User: The target is a nuclear transport factor 2 family protein from Mycobacteriales, possibly just one domain of it, and the binder is a nanobody.

Target sequence: MTTYTSPADAATFAADVEAITNESRVDDLLALFAADAVAEWIMDGAYDKHEGIDAIRAASIELVSVCSELGLHVRKTVQCADAENVVLTWTGGFGGAQNQFGTEIWTLRDGLVVRQQMYSYLDVRHSDSPLASVRLLGVAPKVIASLVKYRWRNGTLRK

Starting nanobody: EVQLVESGGGLVQAGGSLRLSCAASGSILSLSIVRWYRQAPGKQRELVASITSSGRINYVDSVKGRFTISRDNAENTLYLQMNSLKPEDTAVYYCWDLGGSEDGRSYWGQGTQVTVSS

Predicted complex (target, then binder):
């Protein structure tokens, strides 16, 4: 298999990327990218953009090194694909944990990735968790205030 | 310092063949991922062919069956055999090497002109 251009290719692509991630194969990761590719990463709200393979290499070596040290393990699943795009979700975590979630959008041209978007959450909790509530209050207290207001109204109105 | 030098370009009639070579100059070159690109006048540079360290080869659809990418690891040389050339293959052809992880950068050649006359 030398290109990723169909739904069957999407499943192979996802399996390859999962294996590359879990096995820390940074050279195989870099082989996916076009020379002028762009990678955009949001990790728990921290945005980074890497333009061109040299920037992607530097960022990928760092990320793969951190994930290898911490023992990242993930399972990636195709959510949808077309001729140019593969959308993956993944779950997993460090050291056997199962508290991380991400979404990845891979845009391919001529069998190479020209754009990769990665959205990762490193510690996903149920919305009922006190830690999740404290975290959201620290990030967006106005959202919490509004949510409490409308939950009170909805509970009152539904009686 | 590593430099990539293309050779083998020139003028050829439609239906003809050319073989491009790309040689690394300077110290030891780590050929992990190597590719040929081309740029026609007024157009963006486009991929032509790619070969990975594991030997996986890709071609753009417009050259499949006509072009063959290969490399000689003993000579640190990348080749592009171009057969059944068409006027639309007219471009400057560039070789590209990702380089090793220790290099921290990729390398472009300076280009060789290929002109295909009708």
């Amino acid at each position: 298999m030398t290109t990723y251009t169909s739904p069957a290719d999407a499943a192979t692509f996802a399996a390859d990327v999962e294996a590359i991630t879990n096995e820390s194969r940074v050279d195989d990761l870099l082989a996916l990218f076009a020379a002028d590719a762009v990678a955009e990463w949001i990790m728990d709200g921290a945005y980074d953009k890497h333009e061109g393979i040299d920037a992607i290499r530097a960022a990928s070596i760092e990320l793969v090194s951190v994930c290898s040290e911490l023992g990242l393990h993930v399972r990636k699943t195709v959510q949808c694909a077309d001729a140019e795009n593969v959308v993956l979700t993944w779950t997993g975590g460090f050291g056997g944990a199962q508290n991380q979630f991400g979404t990845e959008i891979w845009t391919l041209r001529d069998g190479l990735v020209v754009r990769q978007q990665m959205y990762s959450y490193l510690d996903v909790r149920h919305s009922d968790s006190p830690l999740a509530s404290v975290r959201l209050l620290g990030v967006a207290p106005k959202v919490i205030a509004s949510l409490v207001k409308y939950r009170w109204r909805n509970g009152t109105l539904r009686k | 310092e590593v430099q990539l030098v293309e050779s083998g370009g020139g003028l050829v009639q439609a239906g003809g063949s050319l073989r491009l070579s790309c040689a690394a100059s300077g110290s030891i070159l780590s050929l992990s991922i190597v590719r040929w690109y081309r740029q026609a006048p007024g157009k963006q540079r486009e991929l032509v062919a790619s070969i990975t360290s594991s030997g996986r080869i890709n071609y753009v659809d417009s050259v499949k069956g006509r072009f063959t990418i290969s490399r000689d690891n003993a000579e640190n040389t990348l080749y592009l055999q171009m057969n059944s050339l068409k006027p639309e293959d007219t471009a400057v052809y560039y070789c590209w090497d990702l380089g090793g992880s220790e290099d921290g950068r990729s390398y472009w050649g300076q280009g060789t002109q290929v002109t295909v006359s009708s």

Where is the site?

Expert: It spans the target's helical residues around L30 and R57, loops at the N-terminus and around A35, and strand residue L112. Numbering runs sequentially along each chain, without an antibody scheme. All structures and outcomes here are computed, and no affinity is measured.

User: The opening round is I33P+G100L+R105E. The binder's I33, in CDR1, packs against target L30 and A31, while G100 and R105, in CDR3, make backbone hydrogen bonds to target R57. Is affinity predicted to rise or fall?

Expert: It is predicted to fall sharply, and no reliable pose emerges. Proline may strain CDR1, leucine may crowd CDR3, or glutamate may be repelled by target D54, but their effects cannot be separated. The starting design remains the current lead.

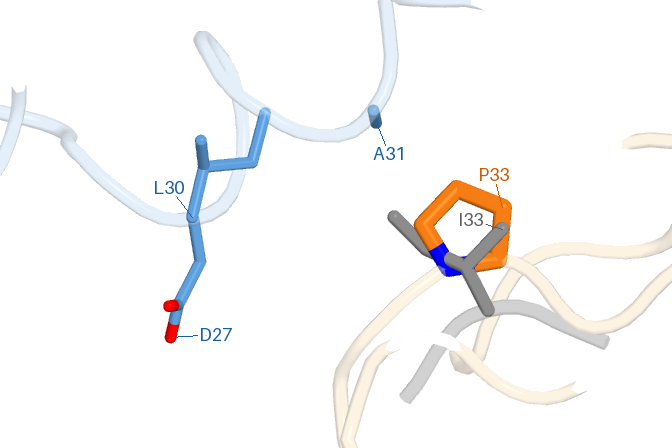
I33P laid onto the earlier pose near target D27, L30 and A31, with the old side chain gray, the new one orange and target residues blue. Dashes in these pictures mark polar contacts in a single prediction; only those that persist from model to model count as bonds in the text.

User: Predict the effect of I57T+G100R+R105K on complex formation. The binder's I57, in CDR2, only grazes target T2, and the other two bond to target R57 through their backbones.

Expert: Complex formation is predicted to be disfavoured, with no dependable pose. An arginine at 100 might be repelled by target R57, though no single mutation can be blamed. None is kept.

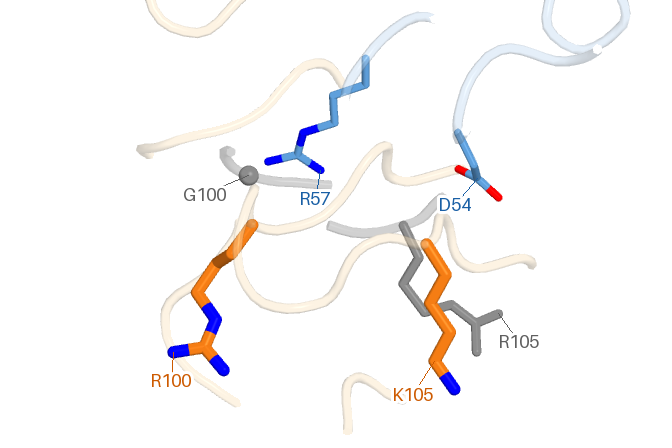
R105K and G100R beside target D54 and R57.

User: Say we engineer R56K into CDR2, where the arginine brushes target M1, T2 and Y4. Predicted gain, loss, or no real change?

Expert: A predicted gain. Lysine keeps the positive charge and touches only target M1, lightly. A slimmer side chain may sit more easily by the target's N-terminus, but these faint contacts do not explain the result. This variant becomes the current lead.

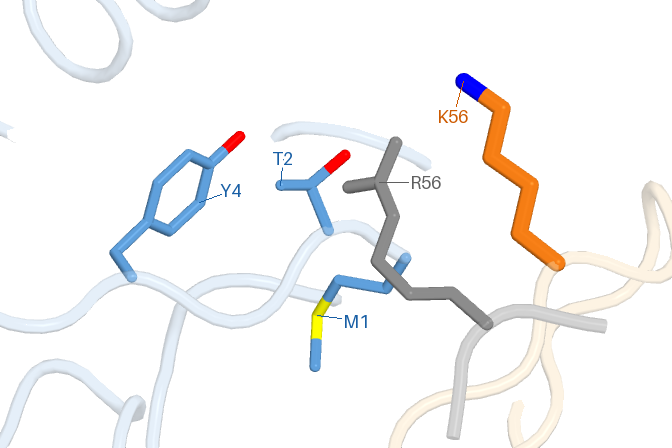
R56K near target M1, T2 and Y4.

User: The binder's R35, in CDR1, hydrogen-bonds to the backbone of target A31 and F33. Does R35Q gain or lose predicted affinity?

Expert: It is expected to lose a great deal, and the complex cannot be modelled with confidence. Arginine is long and can donate hydrogen bonds to several carbonyls at once, which the shorter, neutral glutamine probably cannot match. R35 stays.

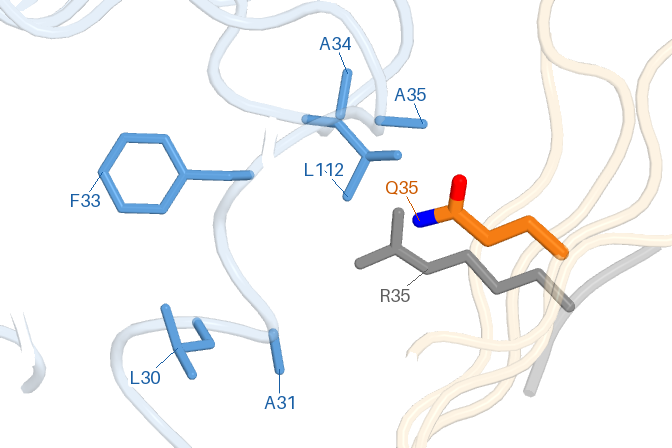
R35Q with target A31, F33 and L112 among its neighbours.

User: What does I33V do to complex formation? The isoleucine rests against target L30 and A31.

Expert: It is predicted to leave complex formation about the same. Valine still packs against target A31, but both it and the binder's L98 lose touch with target L30. That contact seems dispensable, with a smaller branched hydrophobe serving about as well. The current lead keeps I33.

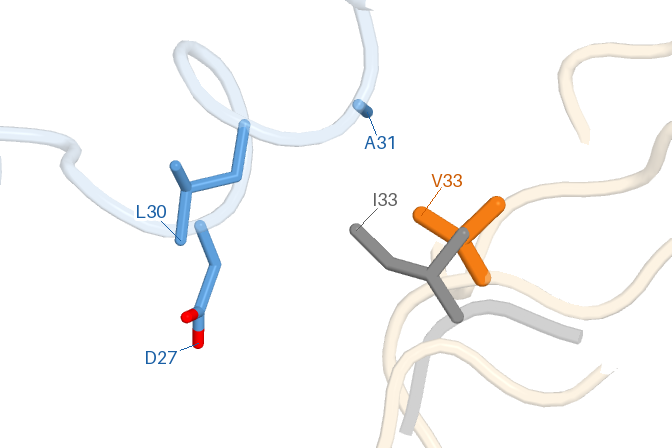
I33V beside target D27, L30 and A31.

User: And I33P alone, replacing that same isoleucine against target L30 and A31? Gain, loss, or no real change?

Expert: A predicted loss. Proline packs against target A31 and misses L30, just as valine does, so contacts do not explain the difference. Its ring restricts the backbone and removes an amide hydrogen, which may disturb CDR1. It is not kept.

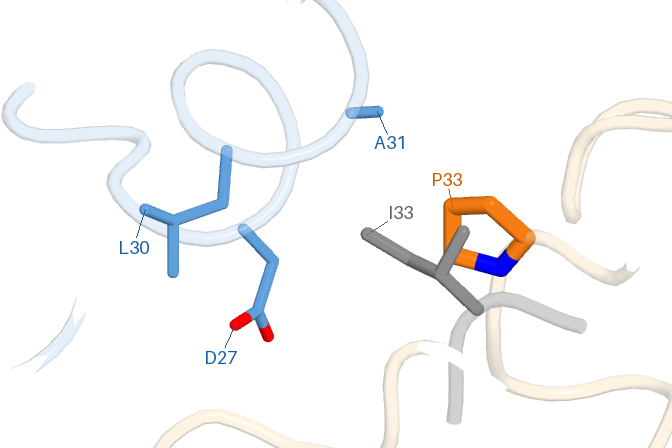
I33P beside target D27, L30 and A31.

User: In CDR3, S106 hydrogen-bonds to target D54 through both backbone and side chain. Tell me whether S106L is expected to gain or lose affinity.

Expert: Predicted affinity drops steeply, and no trustworthy pose remains. Leucine has no hydroxyl to offer the carboxylate, and its bulk probably also keeps the backbone from approaching. S106 stays.

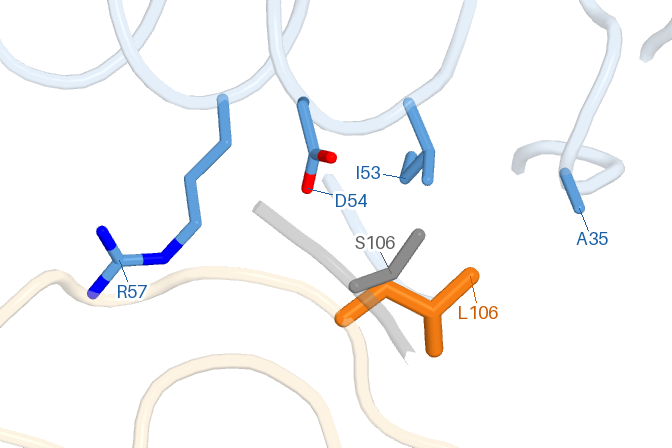
S106L near target A35, I53, D54 and R57.

User: Y59, in the binder's CDR2, has no steady contact with the target. How does Y59R affect complex formation?

Expert: It is predicted to be disfavoured. The arginine makes no lasting contact either, so the interface offers no explanation. The tyrosine may help support the nanobody's own structure, and it stays.

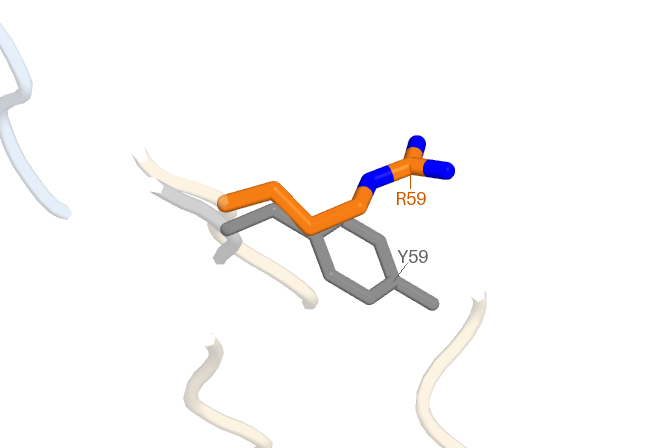
Y59R, with no target residue close enough to be drawn.

User: Say we make W96F at the base of CDR3, where tryptophan packs against target A35 and I53. What is the prediction?

Expert: A predicted gain. Phenylalanine keeps the contact with target A35 but leaves I53. Elsewhere, the binder's S101 now hydrogen-bonds to target D27 through backbone and side chain, and packs against target I61. Meanwhile, binder I33 and L98 no longer pack against target L30, nor L98 against target R57. The smaller ring may let CDR3 settle differently, bringing S101 into play. W96F joins R56K in the current lead.

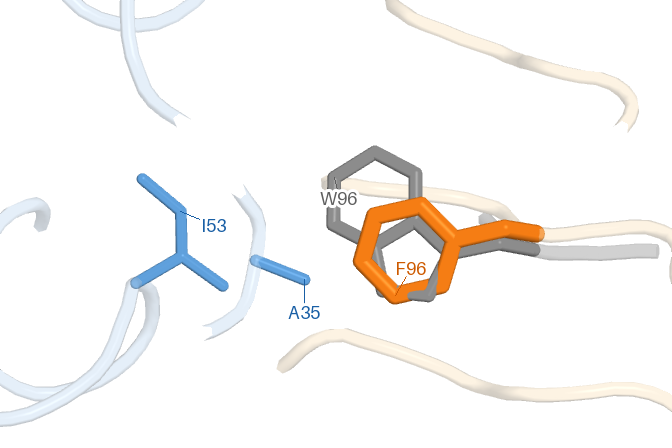
W96F beside target A35 and I53.

User: Take I33W+N58L+S101G. In the current lead, I33 packs against target D27 and A31, N58 in CDR2 lies against target M1, and S101 bonds to target D27 and touches I61. Is predicted affinity higher or lower?

Expert: Much lower, with no credible pose. Glycine removes the hydroxyl that bonds to target D27, tryptophan may be too large for its spot, and leucine replaces a polar amide. Any of these could contribute, and all are dropped.

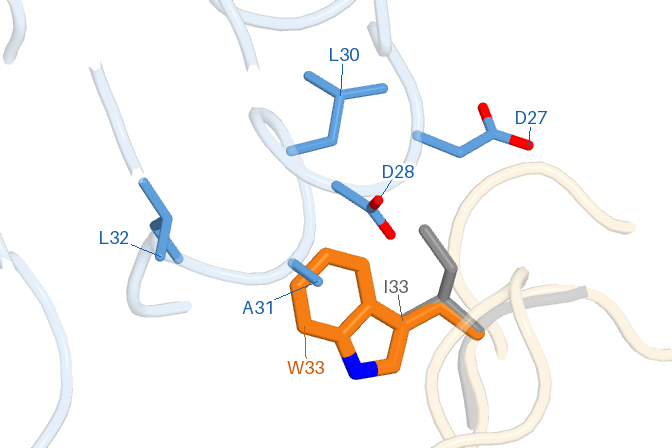
I33W laid onto the earlier pose near target D27, L30 and A31.

User: Predict the outcome of G100N+G104R+R105K, all in CDR3. G100 makes a backbone hydrogen bond to target R57, G104 grazes that arginine, and R105 now only skims target D54 and R57.

Expert: Complex formation is predicted to be favoured. N100 only brushes target D27, L30 and R57, but the backbones of binder D103, R104 and K105 all hydrogen-bond to target R57. The binder's I33 also regains target L30. The loop plausibly adopts a shape that wraps its carbonyls around the arginine. No one mutation can take the credit, and R105K also appears in an earlier losing combination. All three enter the current lead.

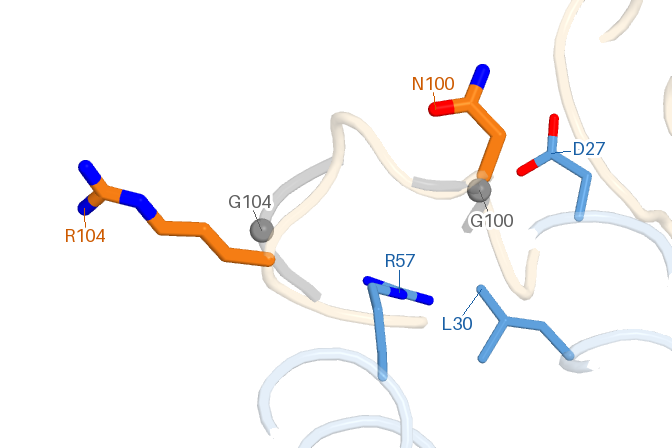
G100N and G104R near target D27, L30 and R57.

User: Suppose we make N100Q, where the asparagine lightly touches target D27, L30 and R57. Gain, loss, or no real change?

Expert: A large predicted loss, without a reliable pose. Such light contacts hardly account for it. Asparagine, like glycine, readily adopts unusual turn conformations, so the longer glutamine may upset the loop's shape. N100 stays.

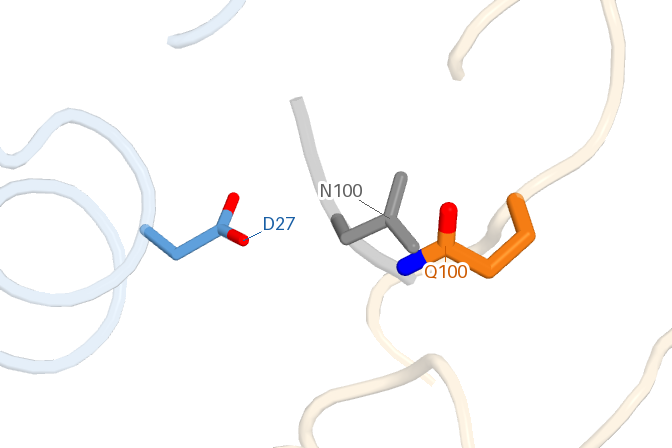
N100Q laid onto the earlier pose near target D27.

User: Does N58R+F96W+L98E gain or lose predicted affinity? The binder's N58 bonds to the backbone of target M1 and packs against M1 and T2. F96 rests on target A35, and L98 in CDR3 packs against target I53, with a backbone bond to R57.

Expert: It is predicted to lose heavily, and no convincing pose is found. F96W undoes a favourable mutation, L98E puts a charge against a hydrophobic side chain, and N58R may crowd the target's N-terminus. Their shares are unknown, and the current lead stands.

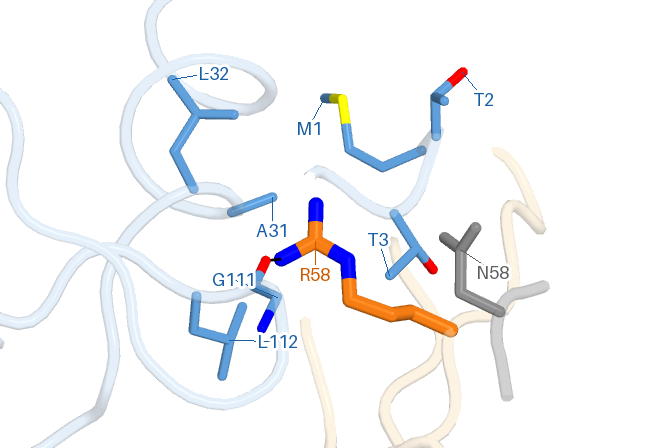
N58R near target M1, T2 and T3.

User: How does N100E affect complex formation, starting again from the asparagine that brushes target D27, L30 and R57?

Expert: It is predicted to be strongly disfavoured, with no dependable pose. Glutamate might be repelled by target D27, but neutral glutamine also fares badly, so length or backbone preference is the likelier shared cause. N100 is retained.

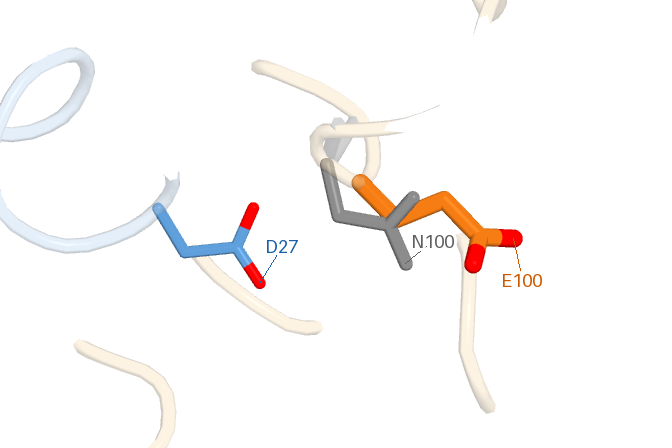
N100E beside target D27.

User: Say we engineer I33P+S101Y+K105E. The binder's I33 packs against target L30 and A31. S101 packs against target V26 and I61 and bonds to D27, and K105's backbone bonds to target R57. Gain, loss, or no real change?

Expert: A large predicted loss. P33 only grazes target A31, which the binder's L98 now packs against. Y101 keeps the packing and the backbone bond to target D27, but loses the side-chain bond. E105 sits near the like-charged target D54, and neither it nor binder D103 bonds to target R57 any longer. Repulsion may displace the loop, though proline is already unfavourable alone in an earlier lead. None is kept.

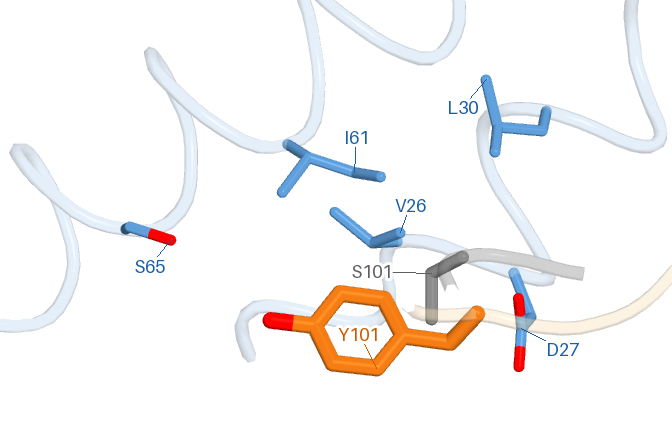
S101Y near target V26, D27 and I61.

User: Which design is best overall, and what does this target want?

Expert: The best carries R56K+W96F+G100N+G104R+R105K. It is predicted to bind far better than the start, with a confidently modelled interface.

Its sequence is: EVQLVESGGGLVQAGGSLRLSCAASGSILSLSIVRWYRQAPGKQRELVASITSSGKINYVDSVKGRFTISRDNAENTLYLQMNSLKPEDTAVYYCFDLGNSEDRKSYWGQGTQVTVSS

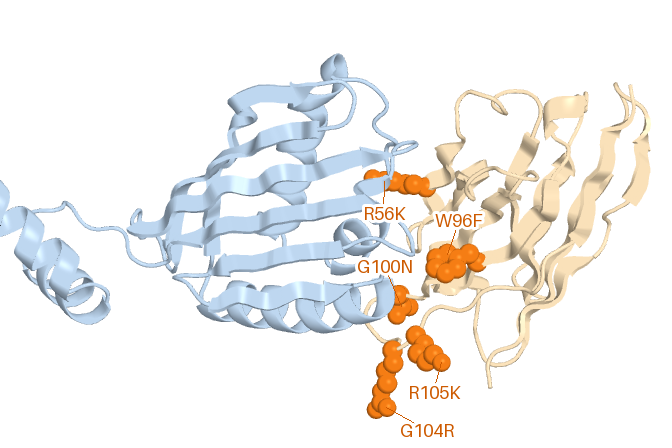
The final complex, with the target pale blue, the binder pale orange and side chains that differ from the start as orange spheres.

The predictions favour a CDR3 that presents backbone to target R57, from binder L98, D103, R104 and K105, with small hydroxyl side chains at S101 and S106 for target D27 and D54. They favour the long R35 for the backbone of target A31 and F33, and moderately sized hydrophobes: isoleucine or valine at 33 against target A31, and phenylalanine over tryptophan at 96 against target A35. The modelled interface also sets binder L98 on target I53, L47 on target L112, and N58 against the target's N-terminus. Lysine is preferred at binder position 56, and asparagine suits 100.

The predictions argue against proline at binder position 33, glutamine at 35, arginine at 59, glutamine or glutamate at 100, and leucine at 106. Acidic side chains at 98 and 105 also look risky, although that evidence comes only from combined mutations.